# Antibody recognition of a DinB family protein

The target was a DinB family protein from an Acidimicrobiia bacterium.

Target sequence: MERPIRSKAVSERQNLAEFLDYQRATILLKTHGLDSTQAATRSVTPSTLTLAGIVKHLAWVEDHWFQWIFNGVDTIEPWASAPFDQDRDWEFNTARDDDIADTRILYEQACERSRRVYEGAGLDDLSVGMRDNEPFSMRWIMLHMIEETARHAGQADLLREAIDGETGQ

Starting antibody Fv, numbered sequentially along each chain: VH: EVKLVESEGGLVQPGSSMKFSCTASGFTFGKYLMAWVRQVPGKGLEWVANIKSESDETDYLDSLKSRFIISRDNAKNILYLQMSSLKSEDTATYYCARGDEFIPFAYWGQGTTLTVSS VL: DIVMTQSQKFMSTSVGDRVSVTCKASQNINKLLAWYQQKPGQSPKALIYSASHRASGVPDRFTGSGSGTDFTLTINNVQSEDLAYFCQQYYTKYLTFGGGTKLEIK

In silico complex, binder last:
Amino acid sequence: MERPIRSKAVSERQNLAEFLDYQRATILLKTHGLDSTQAATRSVTPSTLTLAGIVKHLAWVEDHWFQWIFNGVDTIEPWASAPFDQDRDWEFNTARDDDIADTRILYEQACERSRRVYEGAGLDDLSVGMRDNEPFSMRWIMLHMIEETARHAGQADLLREAIDGETGQ
Amino acid sequence: EVKLVESEGGLVQPGSSMKFSCTASGFTFGKYLMAWVRQVPGKGLEWVANIKSESDETDYLDSLKSRFIISRDNAKNILYLQMSSLKSEDTATYYCARGDEFIPFAYWGQGTTLTVSS
Amino acid sequence: DIVMTQSQKFMSTSVGDRVSVTCKASQNINKLLAWYQQKPGQSPKALIYSASHRASGVPDRFTGSGSGTDFTLTINNVQSEDLAYFCQQYYTKYLTFGGGTKLEIK
Repeated sequence: MERPIRSKAVSERQNLAEFLDYQRATILLKTHGLDSTQAATRSVTPSTLTLAGIVKHLAWVEDHWFQWIFNGVDTIEPWASAPFDQDRDWEFNTARDDDIADTRILYEQACERSRRVYEGAGLDDLSVGMRDNEPFSMRWIMLHMIEETARHAGQADLLREAIDGETGQ
Repeated sequence: EVKLVESEGGLVQPGSSMKFSCTASGFTFGKYLMAWVRQVPGKGLEWVANIKSESDETDYLDSLKSRFIISRDNAKNILYLQMSSLKSEDTATYYCARGDEFIPFAYWGQGTTLTVSS
Repeated sequence: DIVMTQSQKFMSTSVGDRVSVTCKASQNINKLLAWYQQKPGQSPKALIYSASHRASGVPDRFTGSGSGTDFTLTINNVQSEDLAYFCQQYYTKYLTFGGGTKLEIK
């Protein structure tokens, strides 16, 4: 699995999109070749994190920021039925019951929905959704997504190494 | 069911102080921005103050900032508005309001009337 | 401060009509505009946010449009009560309302 390039001398939009895609591809690489049991393993004690949990969480984060917050689009499944008010970590907790292949597809589809949103928006465009009556720029959302995905990619590195010794790519 | 209930209003003289409370139920109070909005006869609706969900950071209409204090008690689910040095122009119906992710004033209380007259 | 102007204070109309309530901002506020409805003796209710998105439970006879400085609330099939409509910007943290437009139903 080959990761996309990160072009050096391009527009801000292209840099943000390529950096996010690089981190998205890193997440997918860290689950590549694992079965569902391996992906659901809490391999770094005492953490309860799993690779499956991270991928499902990031799928939710993609739809949350680009669909729900930026565009104001009603949430779709599986998030629409998720009891987040009763279980804040629902996506992490339920990921172990899913086929990892399906979770990877869920994430890939969320990423593609996100690409369609920011390809059609300017970086200074403001979200429909808010936090404490303050909207977010598309630029801010893309920076946040790079930040969050990269932090989870670092967690995934350690989880994968603990499962089967694979390091790097 | 989101419910916001303001305390009883009153008639006071200029220069007086007064404190309104708003009792909230039906939601996790501490997670939401809370606000006061007033309806001034002849002038319509006027935003008074906001208090943010996590930081309790506050914002005020500039002309009221020196005289009005918004605060909240998340343990009791109560929003407050402390008003001092009241003037006749403060005569209004005061509404407790809750924001959400999309709407600045998504839910409103029934309103409570302050009359400031000499 | 951003001044919100609703130039028509009163509009005469009949049940079943289509009316447009206008709102003008003193500067570009992007799409960060809400519309509220108020019935006599009641508190305001949110109708529209982000210029064109209906709040939960609001019927589709209410539509919002506009961006920048010029905004319109279109009301299809006007109902039989006198109602007031207010616009409100939230582009800045210093929130401001329009003066309101009251429908007078014949």

All structures and binding changes described here were computed predictions, not observations.

## The heavy-chain loops and CDR-L3

In the first trial, the predicted effect of heavy-chain P104A + light-chain L95F was much weaker binding. In CDR-H3, proline had rested against target M130, whereas alanine made a backbone hydrogen bond to target N133. The CDR-L3 phenylalanine also pressed on N133, and light-chain H53 left target V128. The lost nonpolar packing may have outweighed these gains, though neither replacement was tested alone.

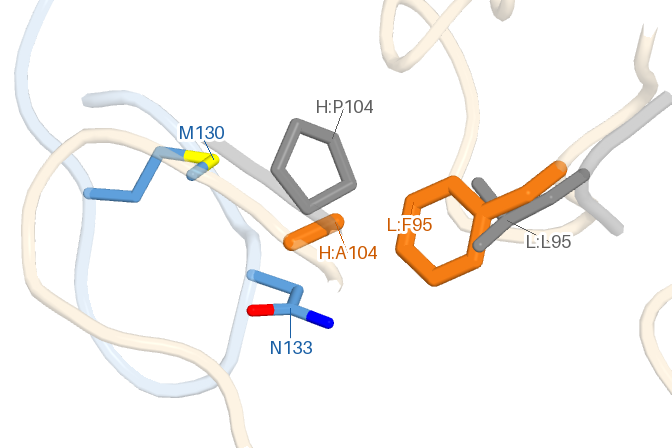
Heavy-chain P104A + light-chain L95F beside target M130 and N133, with old side chains gray, new ones orange and target residues blue. Here and below, any dashes link polar atoms that lie close in one sampled model; some don't hold up in repeat predictions, and the text doesn't count them.

The heavy-chain F102Q variant seemed, by prediction, to bind far less strongly than the starting design. This CDR-H3 phenylalanine had lain against target W68, V128 and G129. With glutamine, the complex could not be modelled reliably, suggesting that a flexible amide was a poor substitute for a ring on this nonpolar patch.

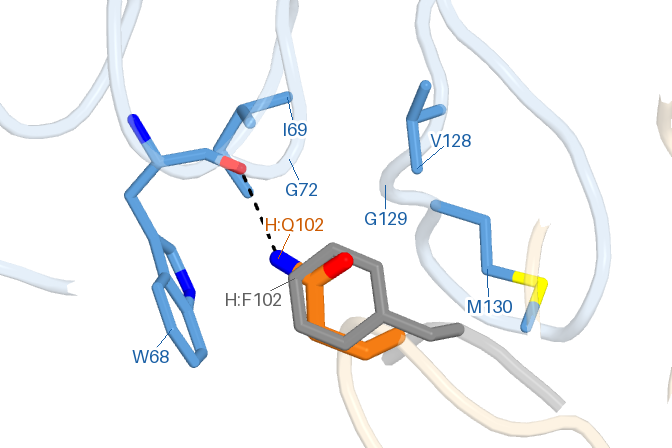
Heavy-chain F102Q with target W68, V128 and G129.

With heavy-chain L33G + E101D installed, the antibody was predicted to be an inferior binder. Glycine gave up most of the CDR-H1 leucine's contact with target D132 and N133, and light-chain H53 lost target V128. In CDR-H3, aspartate preserved glutamate's hydrogen bonds to target W68 and the M130 backbone while adding contact with I69. The missing leucine was therefore a plausible but unproven cause.

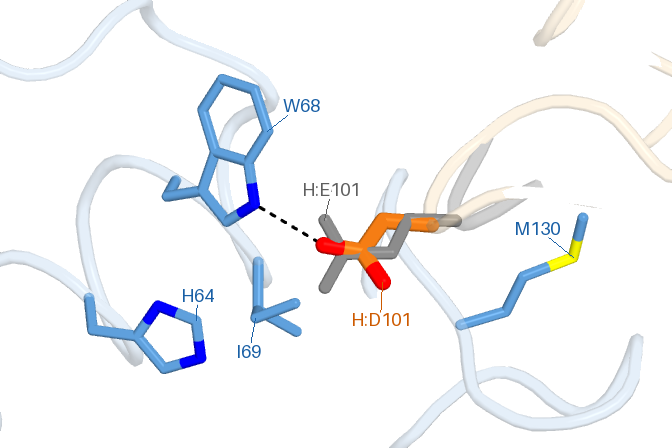
Heavy-chain E101D with target H64, W68, I69 and M130.

Heavy-chain S53R registered a fall in computed affinity. The CDR-H2 serine had hydrogen-bonded to target D132. Arginine kept the backbone bond and formed a salt bridge there, but also lay against target R131, whose like charge may have outweighed the attraction.

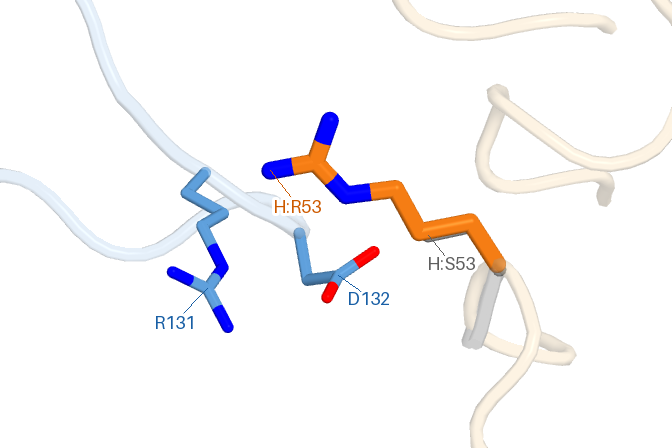
Heavy-chain S53R with target R131 and D132.

When it carried heavy-chain L33S + F102Y, the antibody was expected to fall far short of the starting design. No dependable binding geometry emerged. Both replacements put hydroxyls at packing positions, one facing target D132 and N133 and the other the W68 patch, and their effects could not be separated.

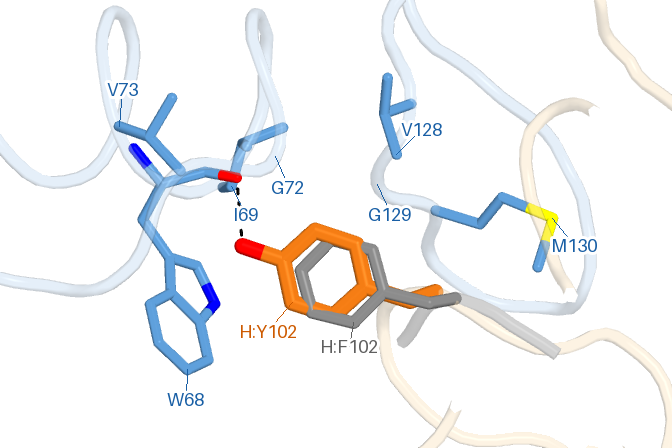
Heavy-chain F102Y with target W68, V128 and G129.

Relative to the starting design, heavy-chain L33F + E101W + light-chain Y90N was predicted to bind worse. Phenylalanine retained leucine's partners. Tryptophan kept the backbone bond and spread over target W68, I69, M130 and F136, but lost the hydrogen bond to W68. In CDR-L3, asparagine only grazed target M130, where tyrosine had packed. Added bulk apparently did not repay these losses.

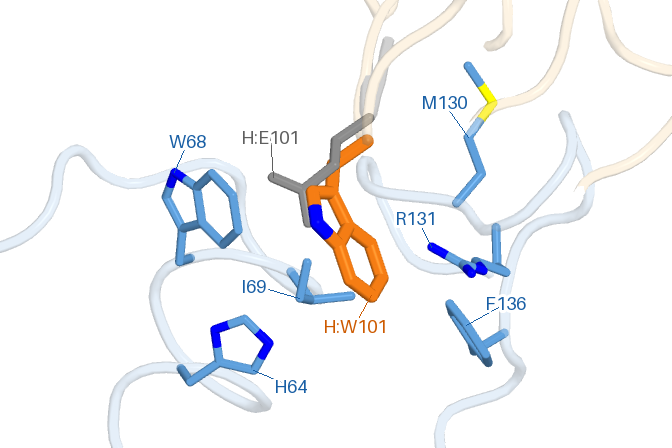
Heavy-chain E101W with target W68, I69, M130 and F136.

## Around target D132 and N133

The predicted effect of heavy-chain G99S was stronger binding, and the replacement was carried forward. This CDR-H3 glycine had made no lasting target contact, and serine merely brushed target N133. So faint a contact explained little, although serine may have restrained the loop.

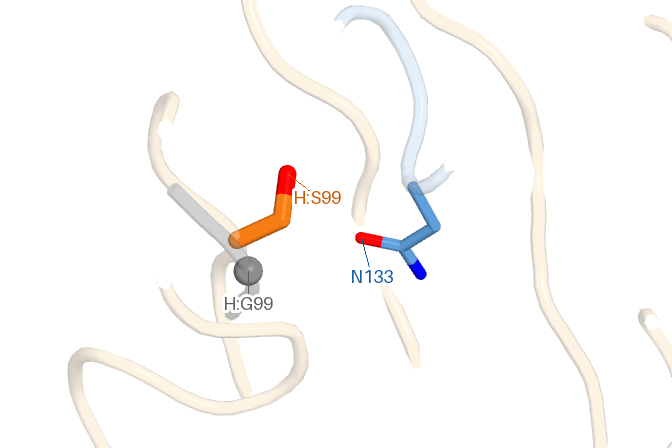
Heavy-chain G99S with target N133.

The heavy-chain L33K + K52N + light-chain S50T variant appeared in modelling to bind far less strongly than the best design so far, and its placement was uncertain. It lacked both the leucine that had met target D132 and N133 and the CDR-H2 lysine that had formed a salt bridge with target E134. Either loss could have mattered, as could the CDR-L2 change beside target V128.

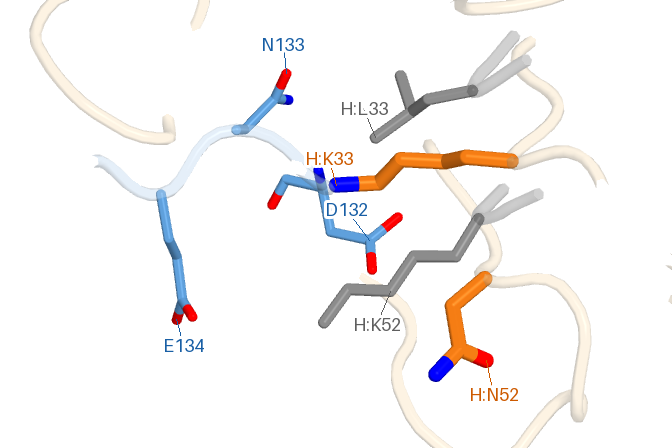
Heavy-chain L33K + K52N with target D132, N133 and E134.

With heavy-chain L33W + S99R in place, the antibody was predicted to be a far inferior binder. Both outgoing residues had touched target N133, so larger side chains may have crowded that loop. No trustworthy structure was available to confirm this.

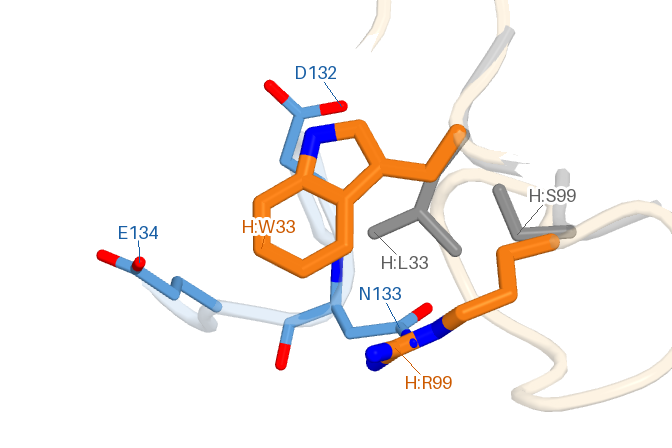
Heavy-chain L33W + S99R, laid onto the earlier design's pose, with target D132, N133 and E134.

## Around target W68 and V128

Heavy-chain F102H + light-chain Y94T lowered computed affinity. Histidine stayed against target W68, hydrogen-bonding to its backbone, but traded V128 and G129 for G72. Light-chain position 94 made no persistent contact in either form. Even a new salt bridge from heavy-chain E101 to target R131 did not compensate, suggesting that the phenylalanine's packing mattered more than added polar bonds.

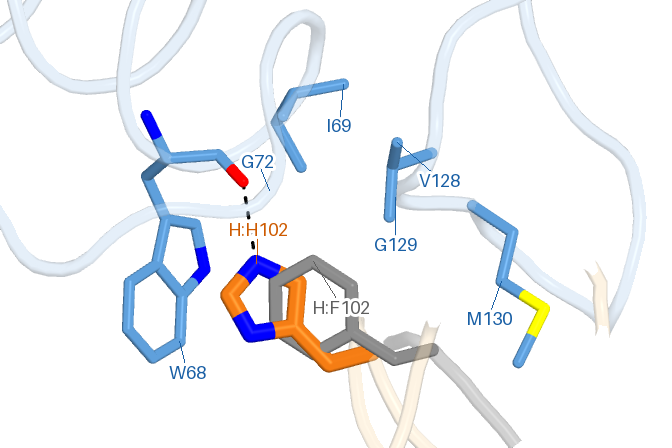
Heavy-chain F102H with target W68, G72, V128 and G129.

With light-chain N30Q + H53Y included, the antibody was expected to outbind the best design so far, and both replacements were kept. In CDR-L1, asparagine had scarcely reached target L126; the longer glutamine packed against it and hydrogen-bonded to the D124 and L126 backbones. In CDR-L2, tyrosine retained histidine's contacts with target V128 and the N71 backbone and added G72. Light-chain L32 and Y91 also settled against target L126. Fuller engagement of that loop plausibly helped, but neither replacement could be credited alone.

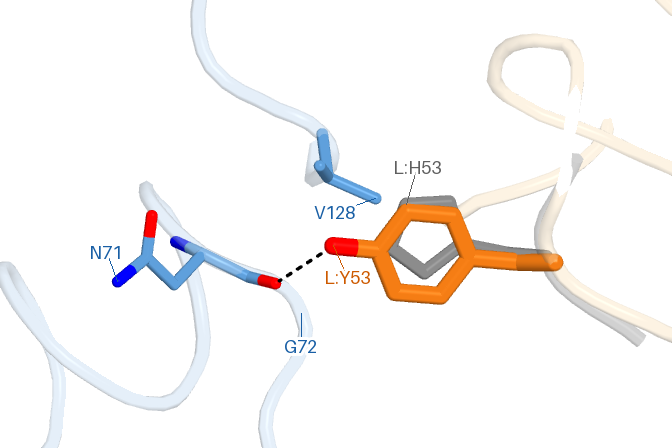
Light-chain H53Y with target N71, G72 and V128.

Relative to this new design, heavy-chain K52F + D100G + F102S was predicted to bind worse. Phenylalanine at position 52 still met target D132 but could not form the salt bridge with E134. Serine at 102 kept only target V128, while position 100 remained marginal. Heavy-chain E101 also lost its hydrogen bond to target W68, and heavy-chain P104 left target M130, suggesting a general loosening of CDR-H3.

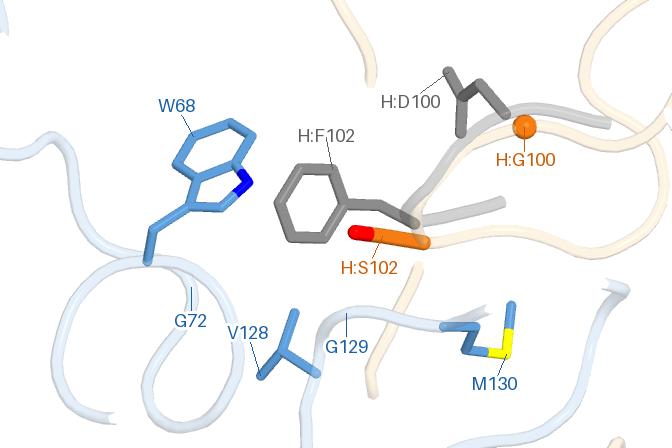
Heavy-chain F102S + D100G with target W68, V128, G129 and M130.

## The periphery and the light-chain face

The expected effect of heavy-chain T28S was essentially unchanged binding, and it was not retained. Neither residue at this CDR-H1 position engaged the target consistently.

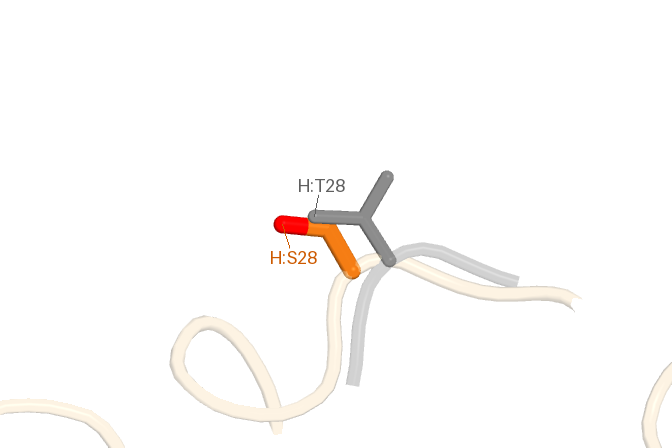
Heavy-chain T28S, with no target residue near enough to draw.

The light-chain Y49W + Y91N variant seemed in computation to bind far less strongly than the best design so far. Tryptophan maintained the framework tyrosine's contact with target V128, but asparagine in CDR-L3 no longer reached target L126. Light-chain L32 also lost L126, and light-chain Q30 lost its bonds to the target backbone. These contacts may have depended on one another, though either replacement could have disturbed them.

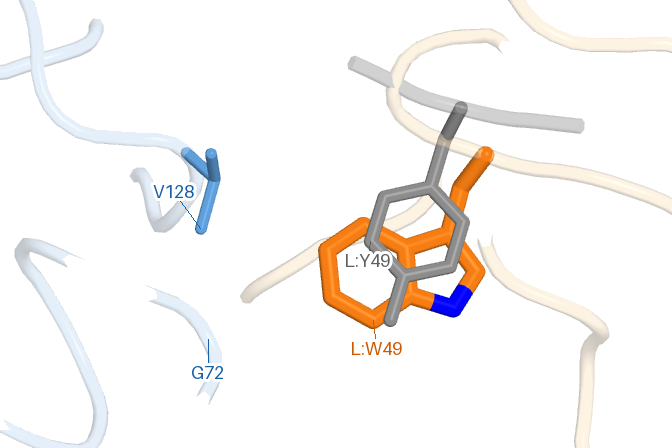
Light-chain Y49W with target G72 and V128.

With heavy-chain F105M + light-chain L32V + S50Y installed, the antibody was predicted to be a superior binder, and all three were kept. Serine had met only target V128; tyrosine also covered S127 and hydrogen-bonded to the L126 backbone. Valine held target L126 but released P135, and light-chain Q30 gained target D125. Heavy-chain position 105 stayed clear of the interface. The tyrosine offered the most visible explanation, although no variant isolated it.

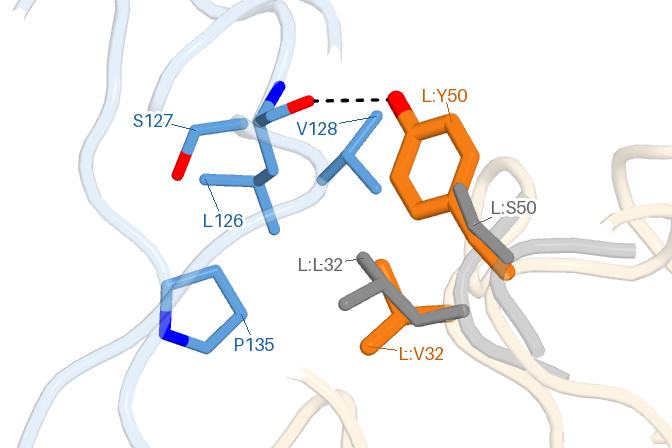
Light-chain L32V + S50Y with target L126, S127, V128 and P135.

## The whole interface

The best design overall carried heavy-chain G99S + F105M and light-chain N30Q + L32V + S50Y + H53Y. It was predicted to bind far better than the start, through a confidently modelled interface.

Final sequence: VH: EVKLVESEGGLVQPGSSMKFSCTASGFTFGKYLMAWVRQVPGKGLEWVANIKSESDETDYLDSLKSRFIISRDNAKNILYLQMSSLKSEDTATYYCARSDEFIPMAYWGQGTTLTVSS VL: DIVMTQSQKFMSTSVGDRVSVTCKASQNIQKVLAWYQQKPGQSPKALIYYASYRASGVPDRFTGSGSGTDFTLTINNVQSEDLAYFCQQYYTKYLTFGGGTKLEIK

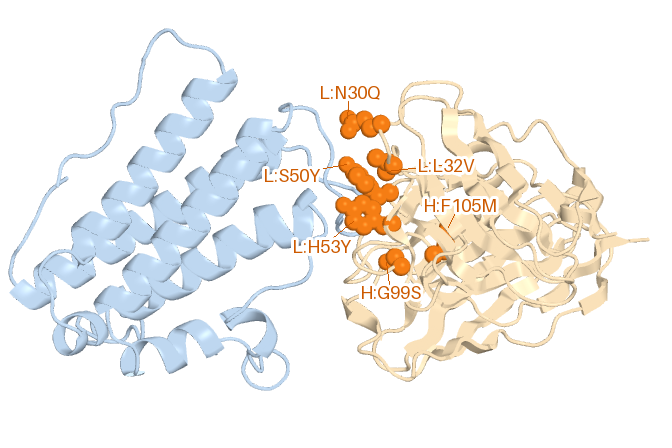
The final complex, with target pale blue, binder pale orange and side chains that differ from the start as orange spheres.

In the heavy chain, the predictions favored keeping the original contacts: nonpolar F102 against target W68 and V128, P104 against target M130, and hydrogen-bonding E101 beside target W68. Along target D132 to E134, they favored medium-sized, nonpolar L33, positive K52 and small, polar S53 and S99.

In the light chain, they favored side chains long enough to hydrogen-bond to the target backbone, namely Q30, Y50 and Y53. Light-chain Y49, Y90 and Y91 supplied aromatic packing on target V128, M130 and L126, respectively.

Although much of the evidence came from combined replacements, the predictions argued against more polar residues at heavy-chain 102, arginine at heavy-chain 53 beside target R131, resizing heavy-chain L33, and shrinking light-chain Y90 or Y91.